# A nanobody against a Pseudoalteromonas HEPN domain

A phenylalanine on one helix of the target, a HEPN domain-containing protein from Pseudoalteromonas, lies against the CDR3 loop of the starting nanobody. The site also spans neighbouring helices and a loop. All structures and outcomes here are computed predictions, not laboratory measurements.

Target: MSNTEINSHRMQTEEARRSSTSYWFGVAGKVIEDKLHQELSKNNTSYGWLFTPLVVLISFSCEAGLKSLLLKSNKQPKKTHDLFKLFTELDADTQDRIKKNIKSTEFEATLIKSSKTFEEWRYLESKAEGQKLNANLLFLKELNTGIHECLGVPSPFNHS

Starting binder: QVQLQESGGGLVAAGGSLRLSCAASGNLSDFILVGWYRQAPGKERELVASILSDGITVYADSVKGRFTISRDNAKNTVYLAMASLKPEDTAVYYCAAAVELPIGRNPFEPENMDYWGQGTQVTVSS

Predicted complex (target, then binder):
Amino acid sequence: MSNTEINSHRMQTEEARRSSTSYWFGVAGKVIEDKLHQELSKNNTSYGWLFTPLVVLISFSCEAGLKSLLLKSNKQPKKTHDLFKLFTELDADTQDRIKKNIKSTEFEATLIKSSKTFEEWRYLESKAEGQKLNANLLFLKELNTGIHECLGVPSPFNHS
Amino acid sequence: QVQLQESGGGLVAAGGSLRLSCAASGNLSDFILVGWYRQAPGKERELVASILSDGITVYADSVKGRFTISRDNAKNTVYLAMASLKPEDTAVYYCAAAVELPIGRNPFEPENMDYWGQGTQVTVSS
């Protein structure tokens, strides 16, 4: 087997694994969202804490999905959690397909902010007093849906 | 800059009804949460009702069954229908909204809301 054939097989295997990771992290996010909605419908507002793991799961799903799309186009993804950096490495047609159904009027700025939040979440406990992290859940769900459509996997966060 | 404007407050006899309105200058569908909070004299601001972008509603126990939150995205307006009003409901009522969710905190707490209206007085006479 040539070095080219070995590298091609390795990239196809990684592409498939990252696509599955993206899909199942999205499914896990939907499970958390369903529980959150069930409990909020009972006025159990302490379950608002579930928004945090929901955001993290959707963000991981987006990261894995973007990396899978890069591999699908024969590009090795960079080792990063920066969703904006990964998105900008996609070809223009794929970027346009993902953006097509996103309702946000400030896509680039919102994606940059979402990327910073996702990178910094792991350090929440070490942040200085008064520093806050916020996330745009509606945007992340739309981004996830667009990525999954390009991957050809079912989207757990349908919207209309 | 999003602005929220409440209206519909006033004086009402116990057992009466009022409908509060909150008009938003921005696109209401961009908010993950829109809610009503109230502050009675000498008390902390507290959640009354909230509505999520997908239509799920949450109520304080003290108003459940008497108050109804709803929204009209076409008019960029959120409503609070208040029925069977009690003197204990006397307070300044504030509309509040959030575009983003706080990480590592409960989003329904007042300090996590991004935008606030100026408030409207509701007074329930005995």

Numbering is sequential along each chain and follows no antibody scheme. Changes are always in the binder, and each candidate is built from, and compared with, the running best.

## The CDR3 loop

The modelled interface deteriorates sharply with p.Ile103Gln, p.Gly104His and p.Phe108Thr. Originally, Ile103 nestles among target Thr52, Val55 and Leu133, the Gly104 backbone hydrogen-bonds to target Thr52, and Phe108 covers target Leu40 and Thr45. The candidate cannot be placed reliably, perhaps because it gives up both nonpolar surface and a flexible glycine.

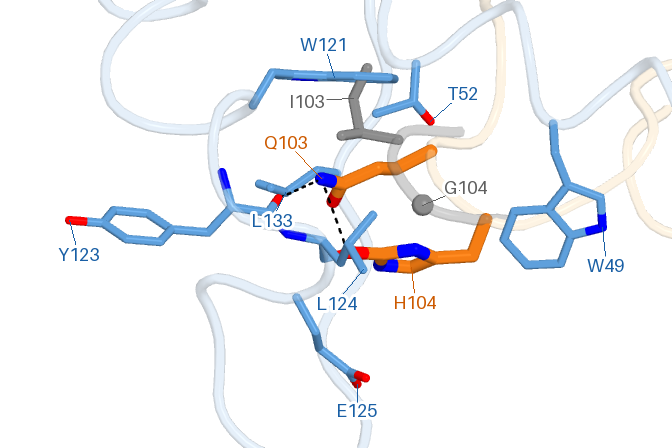
p.Ile103Gln and p.Gly104His near target Thr52, Trp121 and Leu133, with old side chains gray, new ones orange and target residues blue. Dashes in these pictures mark polar contacts in a single prediction; the text counts only contacts that most of the models share.

Combining p.Ile103Leu, p.Phe108Trp and p.Glu109Arg is predicted to be beneficial, and gives a new running best. Leu103 keeps the backbone hydrogen bond to target Leu133 and trades target Asn134 for Leu124. The larger Trp108 ring extends to target Gly48, while position 109 makes no stable contact in either form. Better nonpolar coverage may outweigh Asn106 losing target Thr45 and Trp49, though no change is isolated.

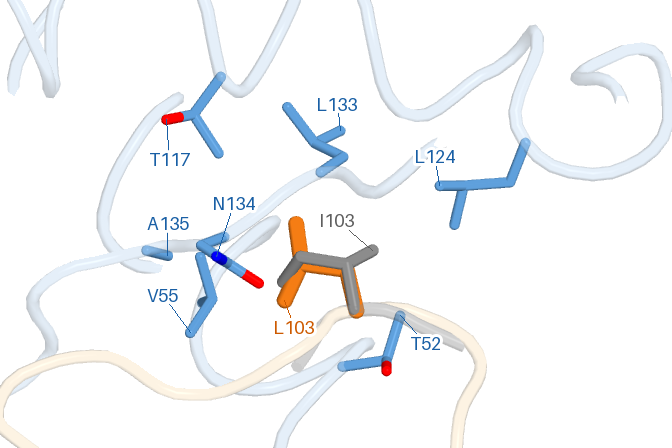
p.Ile103Leu among target Thr52, Val55, Leu124 and Leu133.

A candidate with p.Ser53Asp, p.Val58Gln and p.Pro107Phe underperforms badly in silico. In the running best, Ser53 meets target Leu138, Val58 meets target Leu40 and Thr45, and Pro107 rests against target Gly48 and Phe51. No trustworthy pose emerges to show which change is responsible.

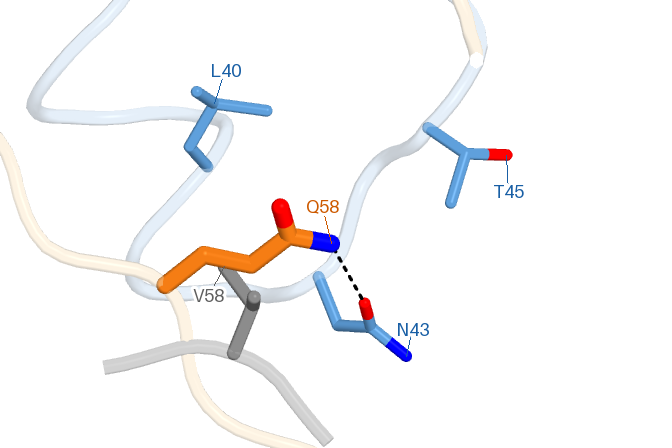
p.Val58Gln beside target Leu40, Asn43 and Thr45.

Together, p.Asp30Ile, p.Leu101Phe and p.Leu103Lys are predicted to be strongly deleterious. Position 30 still only grazes target Leu138, and Phe101 retains the leucine's partners, target Phe51 and Leu137. Lys103 leaves target Thr52, Val55 and Leu124 and hydrogen-bonds to the backbone of target Glu120 and Tyr123. Those bonds may not repay the cost of bringing a charge into nonpolar surroundings.

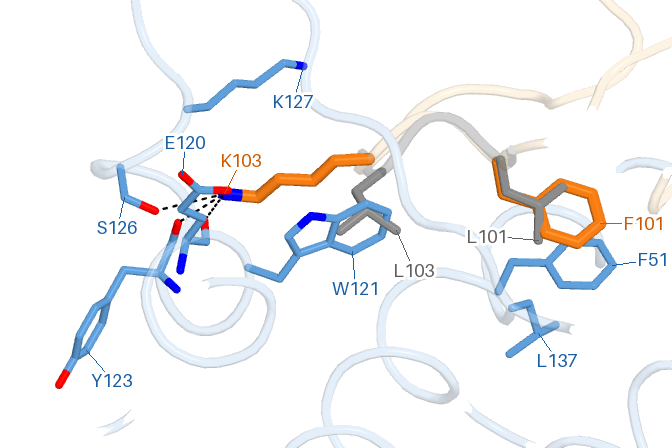
p.Leu103Lys and p.Leu101Phe with target Phe51, Glu120, Tyr123 and Leu137.

## The CDR1 and CDR2 flank and adjoining CDR3

On its own, p.Tyr59Pro is predicted to be neutral, and the running best stands. The hydrogen bond to target Asn43 comes from the backbone and survives, which suggests that the tyrosine ring adds little. Neighbouring Val58 does lose target Thr45.

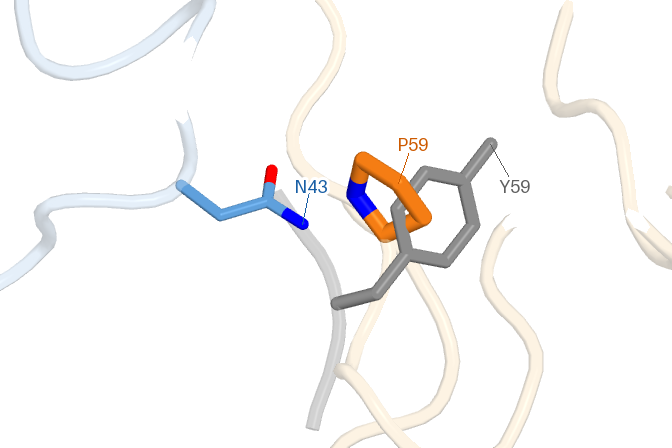
p.Tyr59Pro next to target Asn43.

With p.Ile32Pro, the modelled interface deteriorates. Ile32 leans against target Leu138, whereas proline makes no lasting contact, and Ser53 loses that leucine too. CDR3 picks up contacts, including Leu103 with target Phe51, but these apparently fail to compensate.

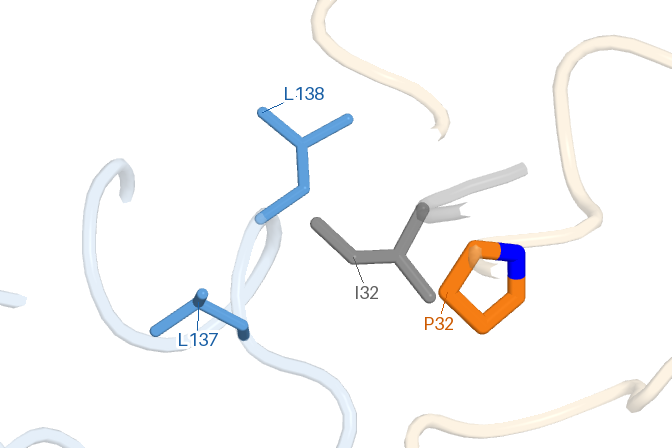
p.Ile32Pro near target Leu137 and Leu138.

The set p.Ser29Gln, p.Val58Trp and p.Leu101Pro underperforms by a wide margin in silico. Gln29 loses a faint contact with target Leu138, and Trp58 keeps target Leu40 but not Thr45. Pro101 preserves the backbone bond to target Ala135 but no longer reaches target Leu137. As Ile32 also leaves target Leu138, reduced coverage of this leucine pair is a plausible cause.

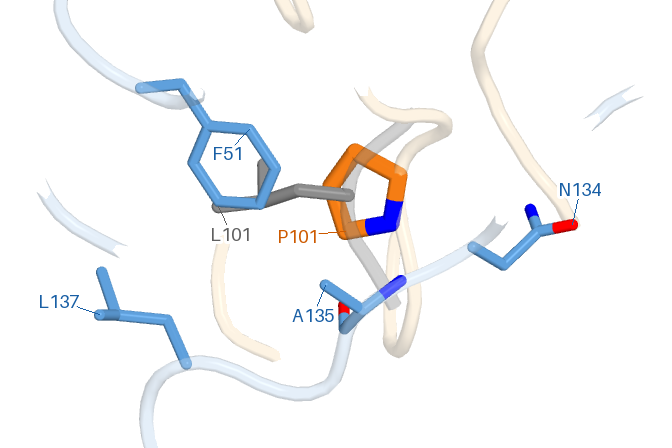
p.Leu101Pro with target Phe51, Ala135 and Leu137.

A large deterioration of the modelled interface follows p.Leu103Ile, p.Gly104Arg and p.Pro107Glu, and no dependable pose remains. The starting binder accommodates Ile103, so suspicion falls on the other changes. They put charged side chains where glycine bonds to target Thr52 and proline meets target Gly48 and Phe51.

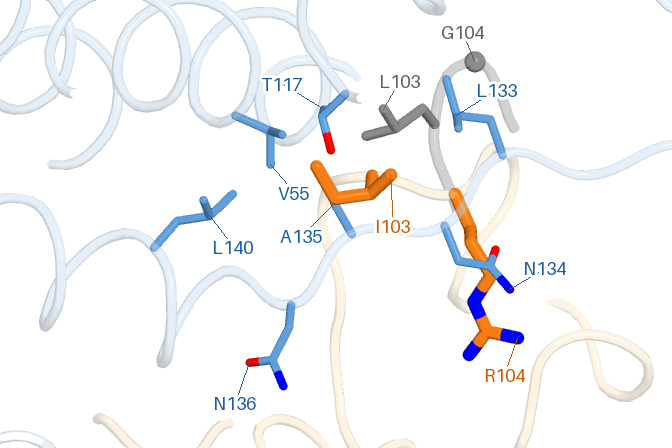
p.Leu103Ile and p.Gly104Arg, laid onto the earlier design's pose, near target Val55, Leu133 and Ala135.

The candidate carrying p.Ser53Asp, p.Val58Gln and p.Pro102Ala outperforms the running best in silico and replaces it. Asp53 stays against target Leu138, and Gln58 keeps target Thr45 while releasing Leu40. Ala102 contacts target Lys132, whereas proline only skims nearby residues. Ile56 gains target Ser41, and Asn112 hydrogen-bonds to target Lys132. Removing the proline may let CDR3 settle, although the credit cannot be divided.

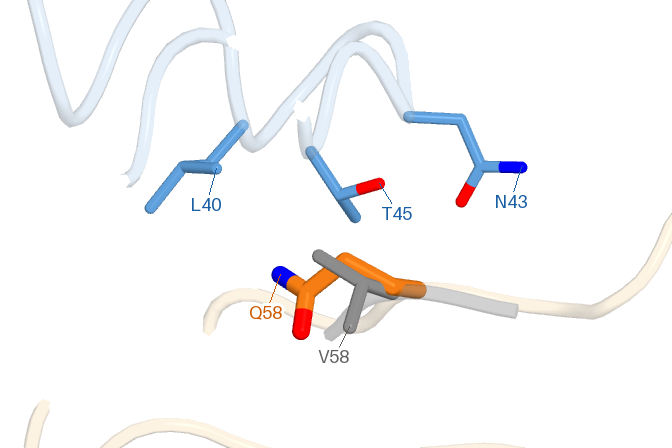
p.Val58Gln with target Leu40, Asn43 and Thr45.

## CDR3 and the helix bearing target Phe51

The changes p.Leu28Ile, p.Pro107Phe and p.Met113Leu are predicted to be deleterious. Position 28 stays out of contact, and Leu113 merely brushes target Lys132. Phe107 adds target Leu40 to the proline's partners, but the binder shifts. Ile32 moves from target Leu138 to Leu137, and Asp54 loses its hydrogen bond to target His37.

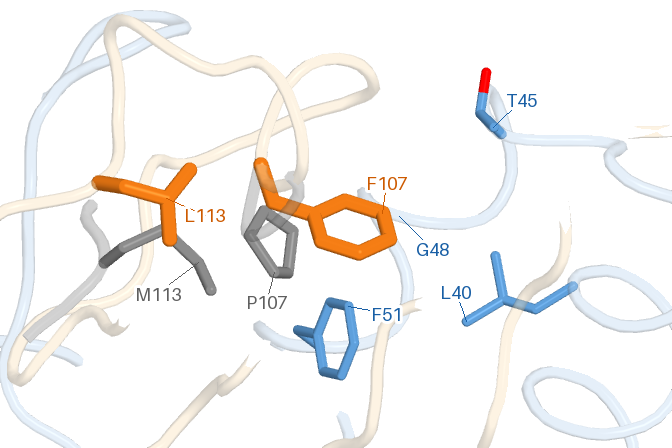
p.Pro107Phe and p.Met113Leu, with target Leu40, Gly48 and Phe51.

Alone, p.Pro107Phe underperforms in silico. The ring again reaches target Leu40, the pose moves, and Ile32 and Asp54 lose the same partners. This change is therefore enough to do harm, and it may also explain the earlier poor result alongside Asp53 and Gln58. The spot seems to suit a compact, rigid residue.

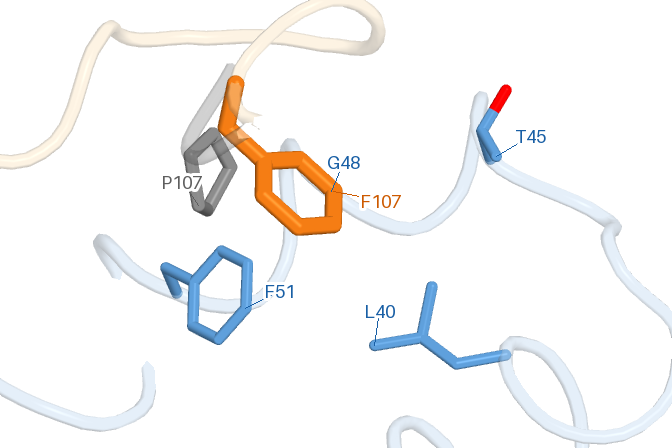
p.Pro107Phe against target Leu40, Gly48 and Phe51.

## The CDR3 base and the target loop

The modelled interface improves with p.Ala98Leu, which is carried forward. Neither side chain has a stable target contact, so the effect is presumably indirect, perhaps through the shape of CDR3. The binder repositions, letting Asp30 form a salt bridge with target Lys113 and a backbone hydrogen bond to target Asn134. Ile32 exchanges target Leu138 for Phe51. Asp54 loses target His37 here too, so that bond appears dispensable.

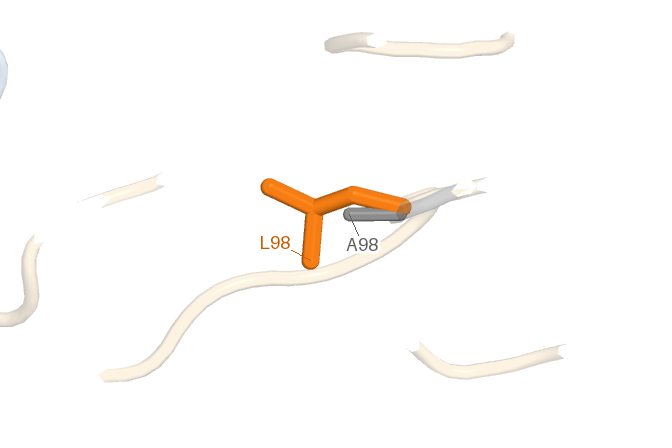
p.Ala98Leu, with the old binder laid onto the new pose and no target residue close enough to draw.

Introducing p.Asp30Asn, p.Arg105Tyr and p.Asn112Asp is predicted to be deleterious. Tyr105, replacing a loosely engaged arginine, meets target Lys132, and Asp112 forms a salt bridge with that lysine. However, the pose shifts, and uncharged Asn30 holds neither target Lys113 nor Asn134. The new charge pairs, including Glu100 with target Lys113, seem not to make up the loss.

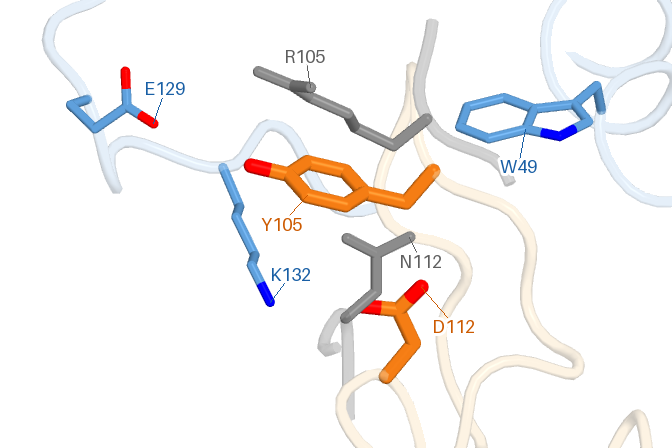
p.Arg105Tyr and p.Asn112Asp near target Trp49, Glu129 and Lys132.

With p.Asp30Tyr, p.Val99Pro and p.Arg109His, the modelled interface deteriorates severely. Tyr30 cannot form the salt bridge, and both it and Pro99 lose their predecessors' backbone bonds to target Asn134. Position 109 remains marginal. Losing these links to the target loop may explain why the binder moves and Ile32 leaves target Phe51.

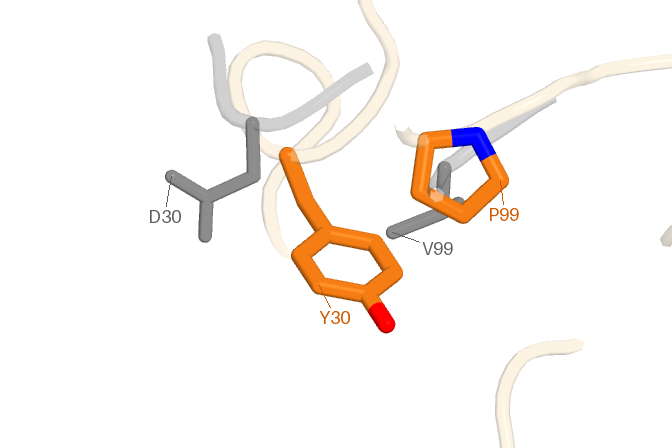
p.Asp30Tyr and p.Val99Pro, with the old binder laid onto the new pose and no target residue close enough to draw.

A strongly deleterious effect is predicted for p.Thr57Ser, p.Leu101Phe and p.Asp114Ser. Position 57 stays peripheral, but Ser114 forfeits a salt bridge with target Lys132. Phe101 exchanges target Trp121 for Leu137, and its backbone bond moves from target Leu133 to Ala135. Asp30 also loses its partners, suggesting that the arrangement gained with Leu98 comes undone.

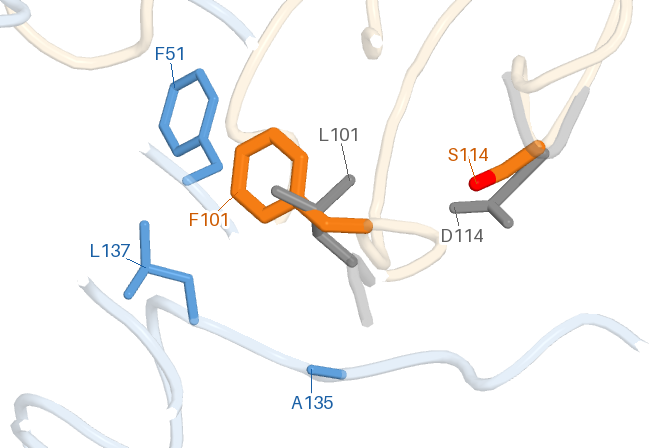
p.Leu101Phe and p.Asp114Ser, with the old binder laid onto the new pose, near target Phe51, Ala135 and Leu137.

The combination of p.Glu100Tyr, p.Ala102Asp and p.Asn106Ser greatly underperforms in silico. Ser106 extends the asparagine's hydrogen bonding from the backbone of target Thr45 to that of Ser46, Gly48 and Trp49. Yet Tyr100 loses target Leu133 and hardly reaches Lys132, while Asp102 loses target Gly130. Asp30 disengages in the shifted pose, so the gain on the helix probably cannot offset a weaker hold on the loop.

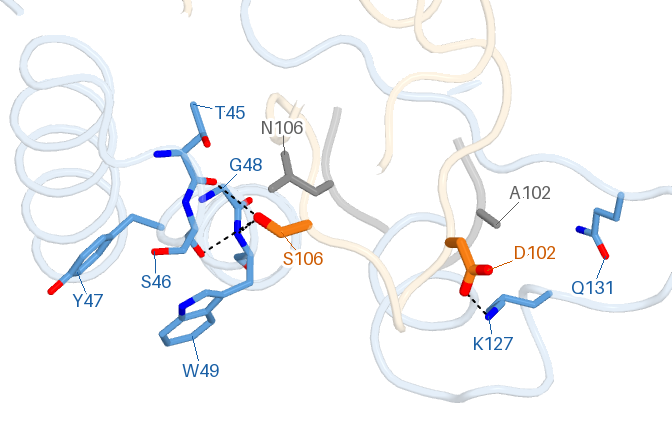
p.Asn106Ser and p.Ala102Asp with target Thr45, Ser46, Gly48, Trp49 and Gln131.

## The whole interface

The best design overall carries p.Ser53Asp, p.Val58Gln, p.Ala98Leu, p.Pro102Ala, p.Ile103Leu, p.Phe108Trp and p.Glu109Arg. It far outperforms the starting binder in silico, and its interface is predicted with confidence.

Final binder: QVQLQESGGGLVAAGGSLRLSCAASGNLSDFILVGWYRQAPGKERELVASILDDGITQYADSVKGRFTISRDNAKNTVYLAMASLKPEDTAVYYCAALVELALGRNPWRPENMDYWGQGTQVTVSS

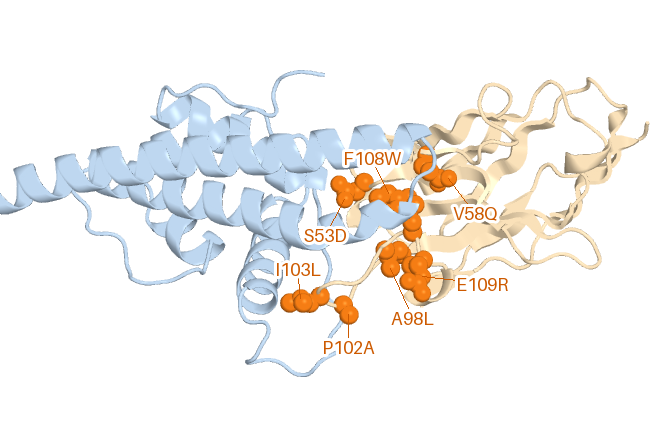
The final complex, with the target pale blue, the binder pale orange and side chains that differ from the start as orange spheres.

The predictions favor a nonpolar core: binder Ile32, Leu101 and Pro107 around target Phe51, Leu101 and Leu103 against target Trp121, and Trp108 over target Leu36, Leu40, Thr45 and Gly48. Leu98 appears to support this pose without contacting the target.

Around that core, they favor aspartates at binder positions 30, 54 and 114, paired with target Lys113, Lys141 and Lys132, respectively. Binder positions 30, 99 and 101 supply backbone hydrogen bonds to target Asn134 and Leu133, and Gly104 supplies one to target Thr52.

Proline at binder position 32 and phenylalanine at 107 are each predicted to be deleterious. Evidence from combined changes also argues, less firmly, against polar or charged residues at 103, replacing Gly104 or Leu101, and removing the charges of Asp30 or Asp114.